# Reshaping a nanobody against an SH3 domain-containing protein

The target, an SH3 domain-containing protein from Chloroflexota or possibly one domain of it: MTSNNEKPNADDLINVNNTVILTNLPEGQKVKLRDGSVAEVTANPRDGGWIFIKFIESPDDPSLVGTEDMAFAADVVGLVD

The starting nanobody: QVQLVESGGGLVQAGGSLRLSCAASESILSFDVMGWFRQAPGPEREFVATIRTGDGDAYYRNSVKGRFTISRDNAKNTVYLQMNNMKPEDTAVYYCAAFDDDDPPDYKGKKYWGQGTQVTVSS

The site spans target strands that present hydrophobic Trp50, Phe52, Met70 and Phe72 beside acidic Glu68 and Asp69, with Asp47 in a nearby loop. The nanobody meets it with its three binding loops (CDR1, CDR2 and CDR3) and its framework, where Arg45 hydrogen-bonds to the backbone of target Glu68 and forms a salt bridge with target Asp69.

Numbering is sequential along each chain, without an antibody scheme, and residues belong to the binder unless identified as the target's. All structures and binding effects here are computed, and none has been tested experimentally.

## The loops over the hydrophobic strands

Step 1 introduces Thr50Leu + Asp103Glu into the starting design, and predicted affinity falls. Thr50 rests against target Phe52, while Asp103 has no lasting partner. Leucine may be too bulky beside that ring, but the variant cannot be placed reliably on the target, so its contacts are unknown.

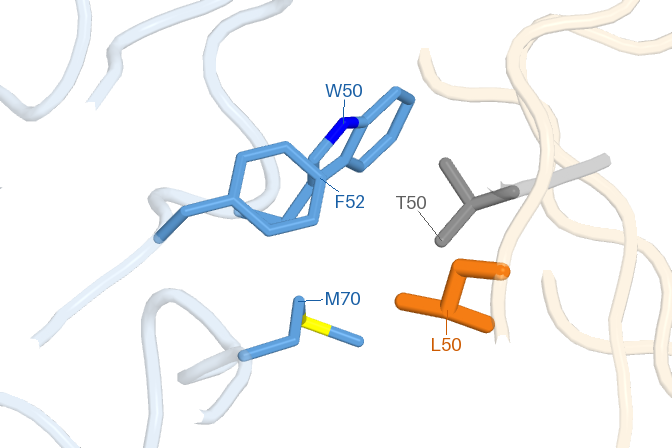
Thr50Leu with target Trp50, Phe52 and Met70, showing the old side chain in gray, the new one in orange and the target's residues in blue. Each close-up shows one of several predicted models, with close polar atoms joined by dashes; the text counts only contacts that most of the models share.

Step 2, Phe99Thr + Tyr107Arg, gives a poorer predicted binder than the start. Phe99 lies against target Met70 and Phe72, and Tyr107 against target Arg34. The new binding geometry is uncertain, but threonine offers less hydrophobic surface, and arginine could bring two positive charges together.

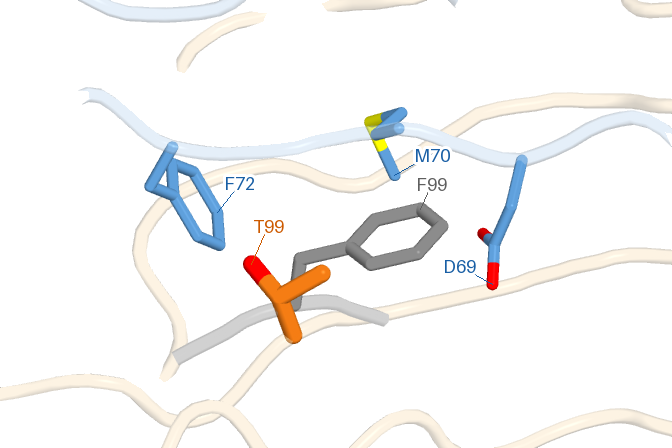
Phe99Thr with target Asp69, Met70 and Phe72.

With Asp101Tyr + Lys111Gly in step 3, predicted affinity decreases. Asp101 touches target Phe72, while Lys111 forms a salt bridge with target Asp69 and a hydrogen bond to the backbone of target Met70. Glycine has no side chain to make these links, a plausible cost, although the variant yields no dependable structure.

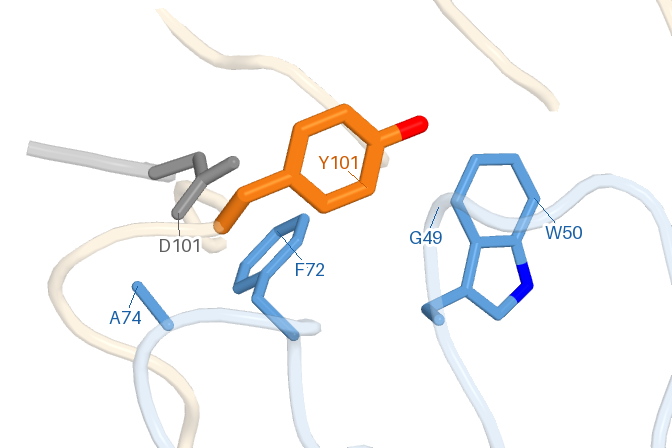
Asp101Tyr, laid onto the earlier design's pose, with target Trp50, Phe72 and Ala74.

Step 4 tries Val33Ala + Tyr59Asp, which lowers predicted affinity. Val33 contacts target Trp50 and Met70, and Tyr59 covers target Ala43, Pro45 and Phe52. The new contacts are unresolved, but both substitutions shrink side chains that cover nonpolar surface, and aspartate adds a charge that is costly to bury.

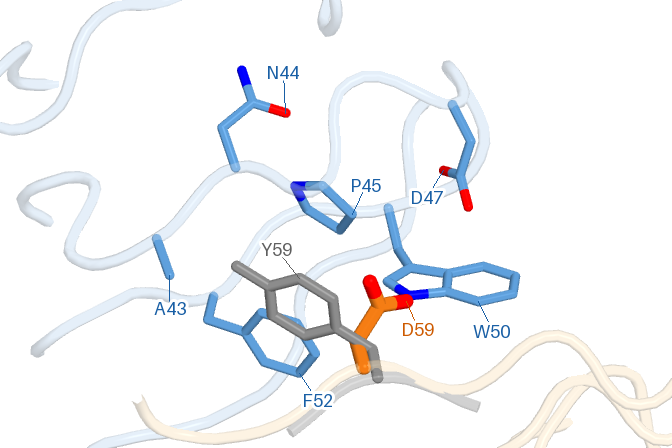
Tyr59Asp with target Ala43, Pro45 and Phe52.

## The charged borders of the site

In step 5, Arg52Leu + Tyr107Gly, predicted affinity falls below that of the start. Arg52 pairs with target Asp47 and leans on target Trp50. Leucine cannot supply the polar half of that role, and glycine removes the ring that meets target Arg34. Either could matter, as the variant's position is uncertain.

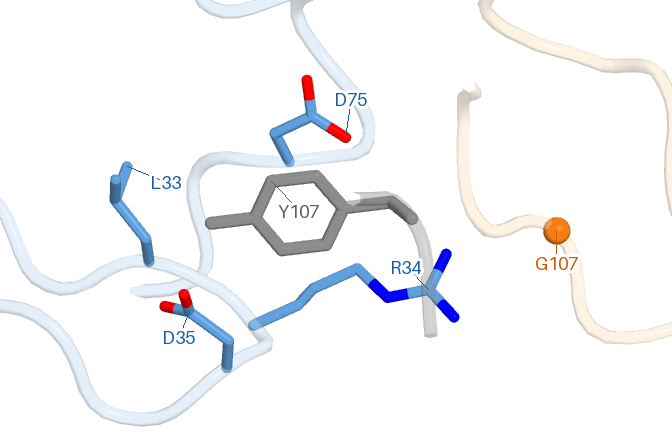
Tyr107Gly, laid onto the earlier design's pose, with target Leu33, Arg34, Asp35 and Asp75.

Arg52Glu + Tyr59Ser + Lys111Arg, step 6, is a poorer predicted binder. Glutamate would face target Asp47 with a like charge, and serine lacks the ring that covers target Pro45. Arginine preserves the charge that pairs with target Asp69, but with three substitutions and no trustworthy complex, its own effect is hidden.

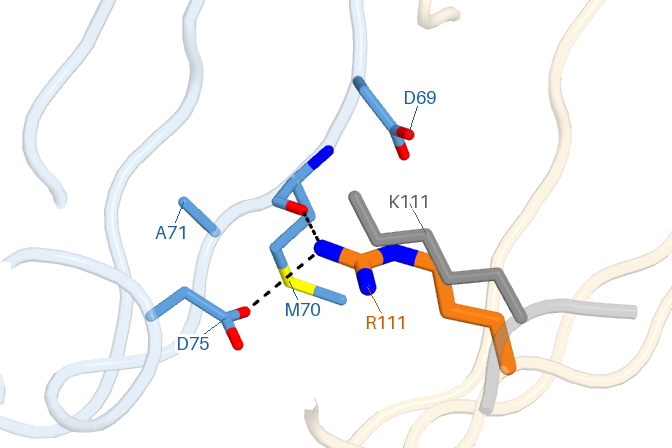
Lys111Arg with target Asp69, Met70 and Asp75.

Step 7 makes Arg52Lys + Tyr107Trp and leaves predicted affinity about the same. Lysine keeps both the salt bridge to target Asp47 and the contact with target Trp50. Tryptophan exchanges target Arg34 for target Leu33, Asp35, Phe55 and Asp75. Touching more residues does not guarantee a gain, and the start remains the best design so far.

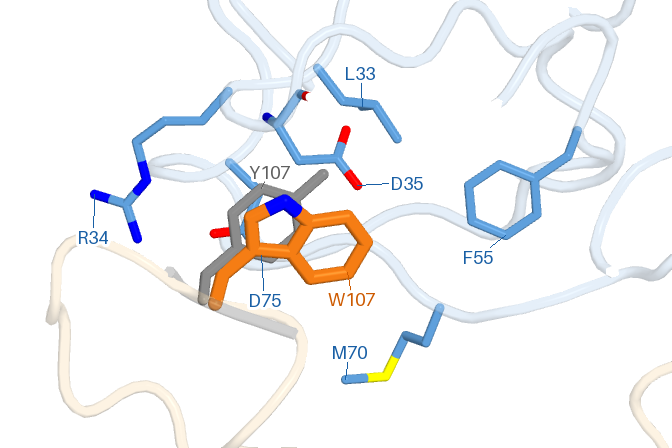
Tyr107Trp with target Leu33, Arg34, Asp35, Phe55 and Asp75.

After Tyr59Ile + Phe99Leu + Asp100Phe in step 8, predicted affinity decreases. Tyr59 and Phe99 present flat rings to target Phe52 and Phe72, respectively, whereas Asp100 only grazes the latter. No clear binding arrangement emerges, but branched hydrophobic side chains may be poor substitutes for those rings.

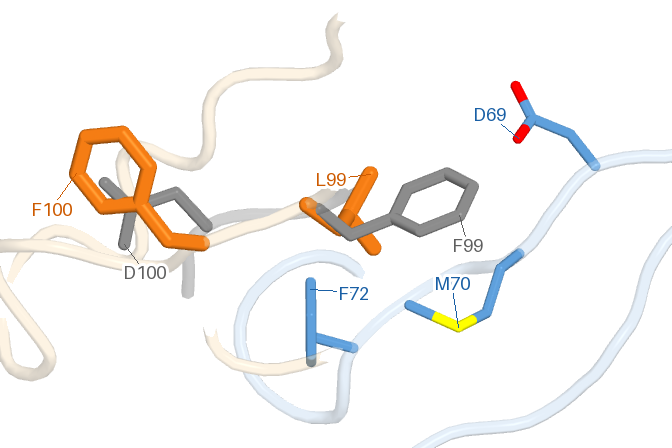
Phe99Leu + Asp100Phe, laid onto the earlier design's pose, with target Asp69, Met70 and Phe72.

Step 9 combines Asp57Glu + Tyr59Asn + Tyr107Asp, and predicted affinity falls. Asp57 already sits near the like charge of target Asp47, which glutamate would not relieve. The other substitutions remove rings from target Pro45 and Arg34. The new contacts are unknown, though loss of the Tyr59 ring is a recurring suspect.

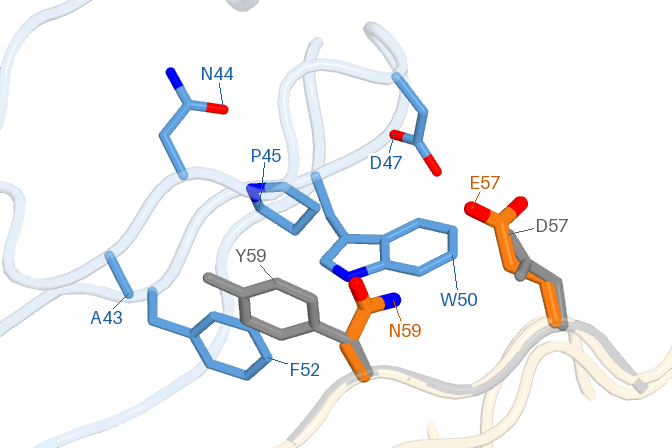
Tyr59Asn + Asp57Glu, laid onto the earlier design's pose, with target Ala43, Pro45, Asp47 and Phe52.

Step 10 combines Asp101Glu + Tyr107Glu, and predicted affinity rises. Glu101 touches target Phe72 as aspartate does, while Glu107 gives up the contact with target Arg34 and finds no steady replacement. These contacts do not explain the gain, but they suggest the Tyr107 ring is dispensable. Both substitutions carry forward into the best design so far.

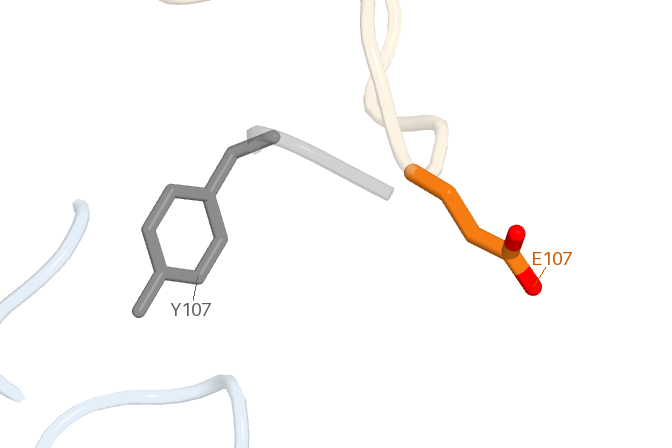
Tyr107Glu, with the old binder laid onto the new pose and no target residue near enough to draw.

## CDR2 and the far end of CDR3

Adding Thr50Ser + Gly109Gln + Lys110Arg in step 11 gives a better predicted binder. Ser50 stays against target Phe52, and position 109 still lacks a steady partner. Arg110, like the lysine, forms a salt bridge with target Asp75 while lying near the positive target Arg34.

Elsewhere, Phe37 reaches target Phe52, Tyr59 hydrogen-bonds to the backbone of target Asn44, and Asp57 is no longer close to target Asp47. Against this, Val33 loses target Met70, and Phe47 no longer rests on target Glu68, which now has the like-charged Glu46 nearby. The smaller serine may let the interface resettle, though no substitution is isolated. All three are kept.

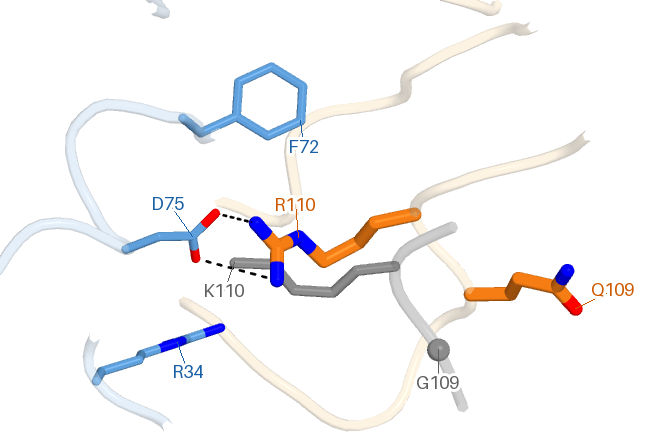
Lys110Arg + Gly109Gln with target Arg34, Phe72 and Asp75.

Step 12 applies Arg52Glu + Phe99Ser + Asp100Ser to that design, and predicted affinity falls sharply. The complex cannot be modeled with confidence. Charge reversal opposite target Asp47 and removal of the ring against target Met70 and Phe72 are likelier causes than the change at Asp100, which makes only marginal contact.

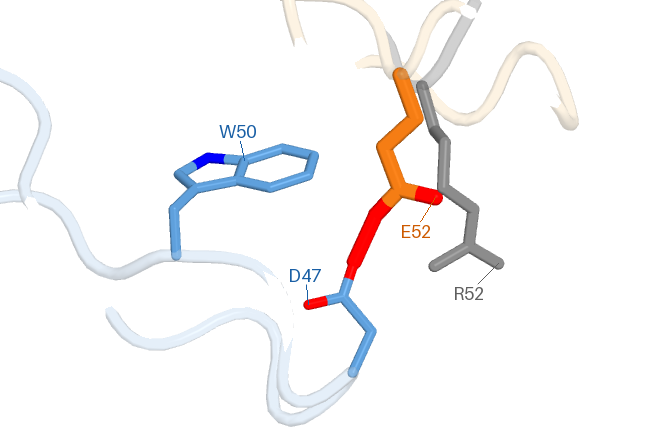
Arg52Glu with target Asp47 and Trp50.

With Arg52Asn + Asp55Thr + Asp57Asn in step 13, predicted affinity increases. Asn52 replaces the salt bridge to target Asp47 with a hydrogen bond and nestles against both that residue and target Trp50. Position 55 remains without a steady contact, and Asn57 just brushes target Asp47. Meanwhile, Asp32 gains target Trp50, and Tyr59 moves its hydrogen bond from target Asn44 to target Glu27.

A positive charge at position 52 thus appears unnecessary here, perhaps because two nearby negative charges leave with it and a neutral, polar loop suits this acidic edge. This becomes the best design so far.

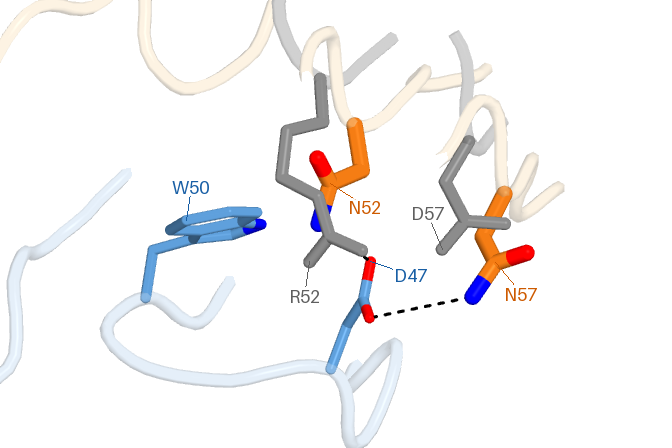
Arg52Asn + Asp57Asn with target Asp47 and Trp50.

Step 14 restores two starting residues through Ser50Thr + Arg110Lys, making a far poorer predicted binder. Thr50 still meets target Phe52, but Lys110 holds neither of the contacts Arg110 now makes: the salt bridge to target Asp75 and the packing against target Phe72. Among other shifts, Asp32 loses target Trp50 and Arg61 gains a salt bridge to target Glu68.

Arginine's broad, flat tip may suit a spot between an acid and an aromatic ring. The result supports Ser50 and Arg110 as a pair without separating their contributions, and both stay.

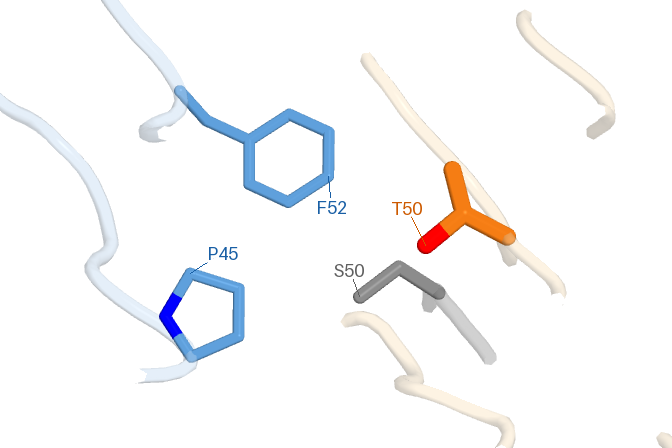
Ser50Thr with target Pro45 and Phe52.

## CDR1 and the center of the interface

Step 15, Asp32Leu + Ser50Leu + Asn57His, decreases predicted affinity greatly. Asp32 and Ser50 lie against target Trp50 and Phe52, respectively, with Asn57 at the fringe. Leucines might seem natural partners for those rings, yet the variant has no reliable placement. Together with steps 1, 11 and 14, this suggests limited room at position 50.

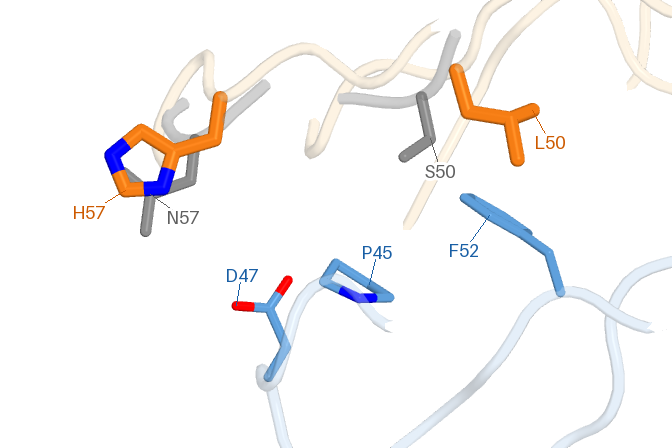
Ser50Leu + Asn57His with target Pro45, Asp47 and Phe52.

In step 16, Asp32Arg + Tyr59Phe + Phe99Tyr lowers predicted affinity. Arg32 keeps target Trp50 and adds target Phe72, while Tyr99 retains its hydrophobic contacts and hydrogen-bonds to target Asp69. Phe59 still covers target Ala43 and Pro45 but loses target Asn44 and, lacking a hydroxyl, the hydrogen bond to target Glu27. That loss may outweigh the additions, or the new polar groups may carry costs of their own.

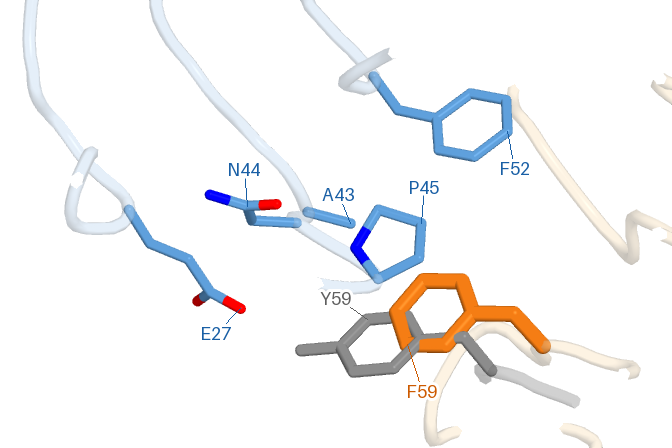
Tyr59Phe with target Glu27, Ala43, Asn44 and Pro45.

Phe99Trp + Asp100Asn + Glu101Ser, step 17, is a much poorer predicted binder. Trp99 keeps target Met70 and Phe72, reaches target Phe52 and hydrogen-bonds to target Asp69. Contacts at positions 100 and 101 are unchanged. However, Arg45 loses its salt bridge to target Asp69, and Lys111 its hydrogen bond to the backbone of target Met70. The larger ring may gain its contacts at its neighbors' expense.

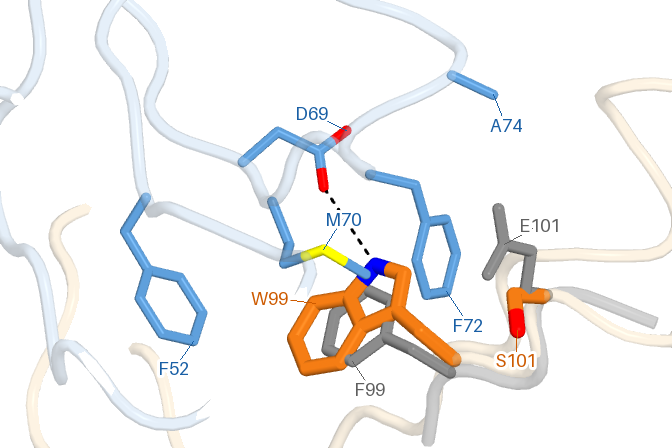
Phe99Trp + Glu101Ser with target Phe52, Asp69, Met70 and Phe72.

Step 18 introduces Asn52Leu + Phe99His, and predicted affinity falls steeply. Leucine cannot reproduce the Asn52 hydrogen bond to target Asp47, and histidine offers target Met70 and Phe72 a smaller, more polar ring. Both explanations are inferred from the old contacts, since the new arrangement is uncertain.

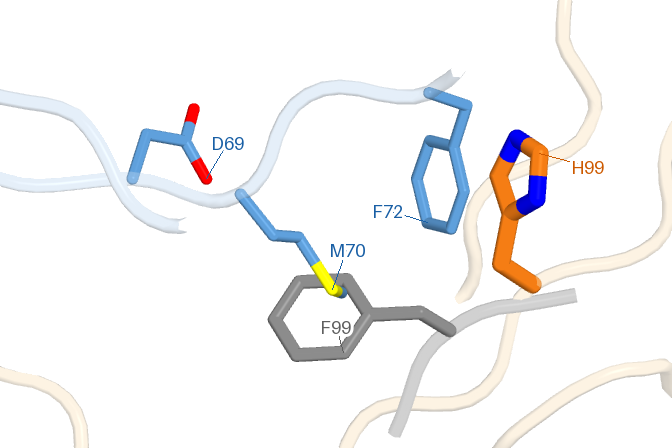
Phe99His with target Asp69, Met70 and Phe72.

In step 19, Asp32Ile + Lys111Asp brings a large decrease in predicted affinity. Asp111 would set a negative charge where lysine pairs with target Asp69, a likely source of repulsion. Without a dependable complex, the effect of isoleucine beside target Trp50 remains open.

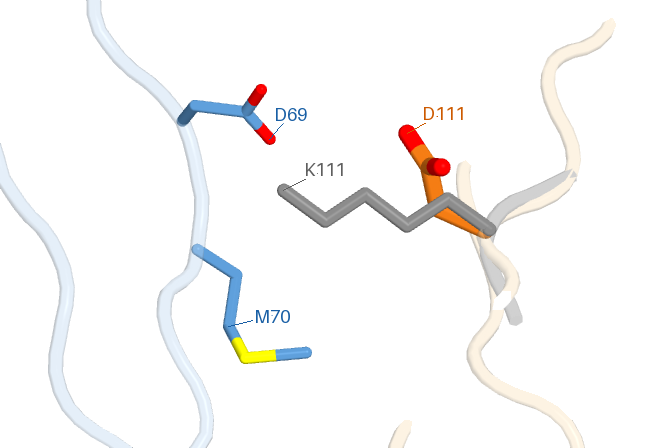
Lys111Asp, laid onto the earlier design's pose, with target Asp69 and Met70.

## The interface as a whole

The overall best is the design from step 13, carrying Thr50Ser + Arg52Asn + Asp55Thr + Asp57Asn + Asp101Glu + Tyr107Glu + Gly109Gln + Lys110Arg. Its predicted affinity is far higher than that of the start, and its interface is modeled with moderate confidence.

Its sequence: QVQLVESGGGLVQAGGSLRLSCAASESILSFDVMGWFRQAPGPEREFVASINTGTGNAYYRNSVKGRFTISRDNAKNTVYLQMNNMKPEDTAVYYCAAFDEDDPPDEKQRKYWGQGTQVTVSS

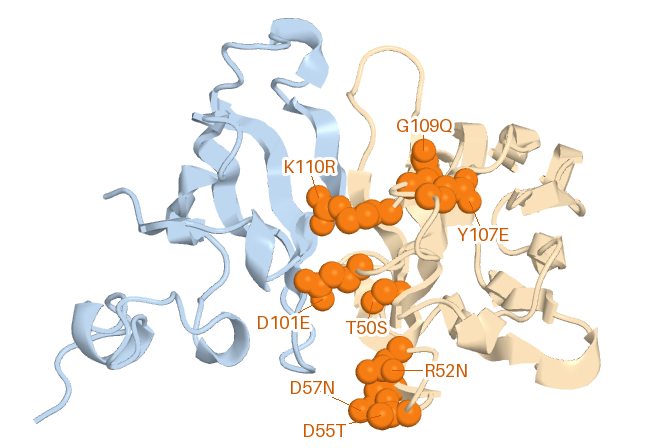
The whole final complex, with the target in pale blue, the binder in pale orange and side chains that differ from the start as orange spheres.

Against this target, the predictions favor well-fitted aromatic rings bordered by polar partners for its acids. Phe99 covers target Met70 and Phe72, while Tyr59 lays its ring over target Ala43 and Pro45 and offers a hydrogen bond to target Glu27. Positive side chains, Arg110 and Lys111, pair with target Asp75 and Asp69. Framework Phe37, Arg45 and Phe47 hold the target strand around Glu68, although no step tests alternatives to them.

In CDR2, the predictions favor a small residue at position 50 and a hydrogen-bond donor at position 52, with neutral neighbors at 55 and 57. Position 107 appears not to need a ring.

They disfavor designs with bulk at position 50, leucine or an acid at 52, no positive charge at 111, or replacements for Tyr59 or Phe99, even similar ones. Because every step changes several residues together, each of these preferences is an inference from combinations.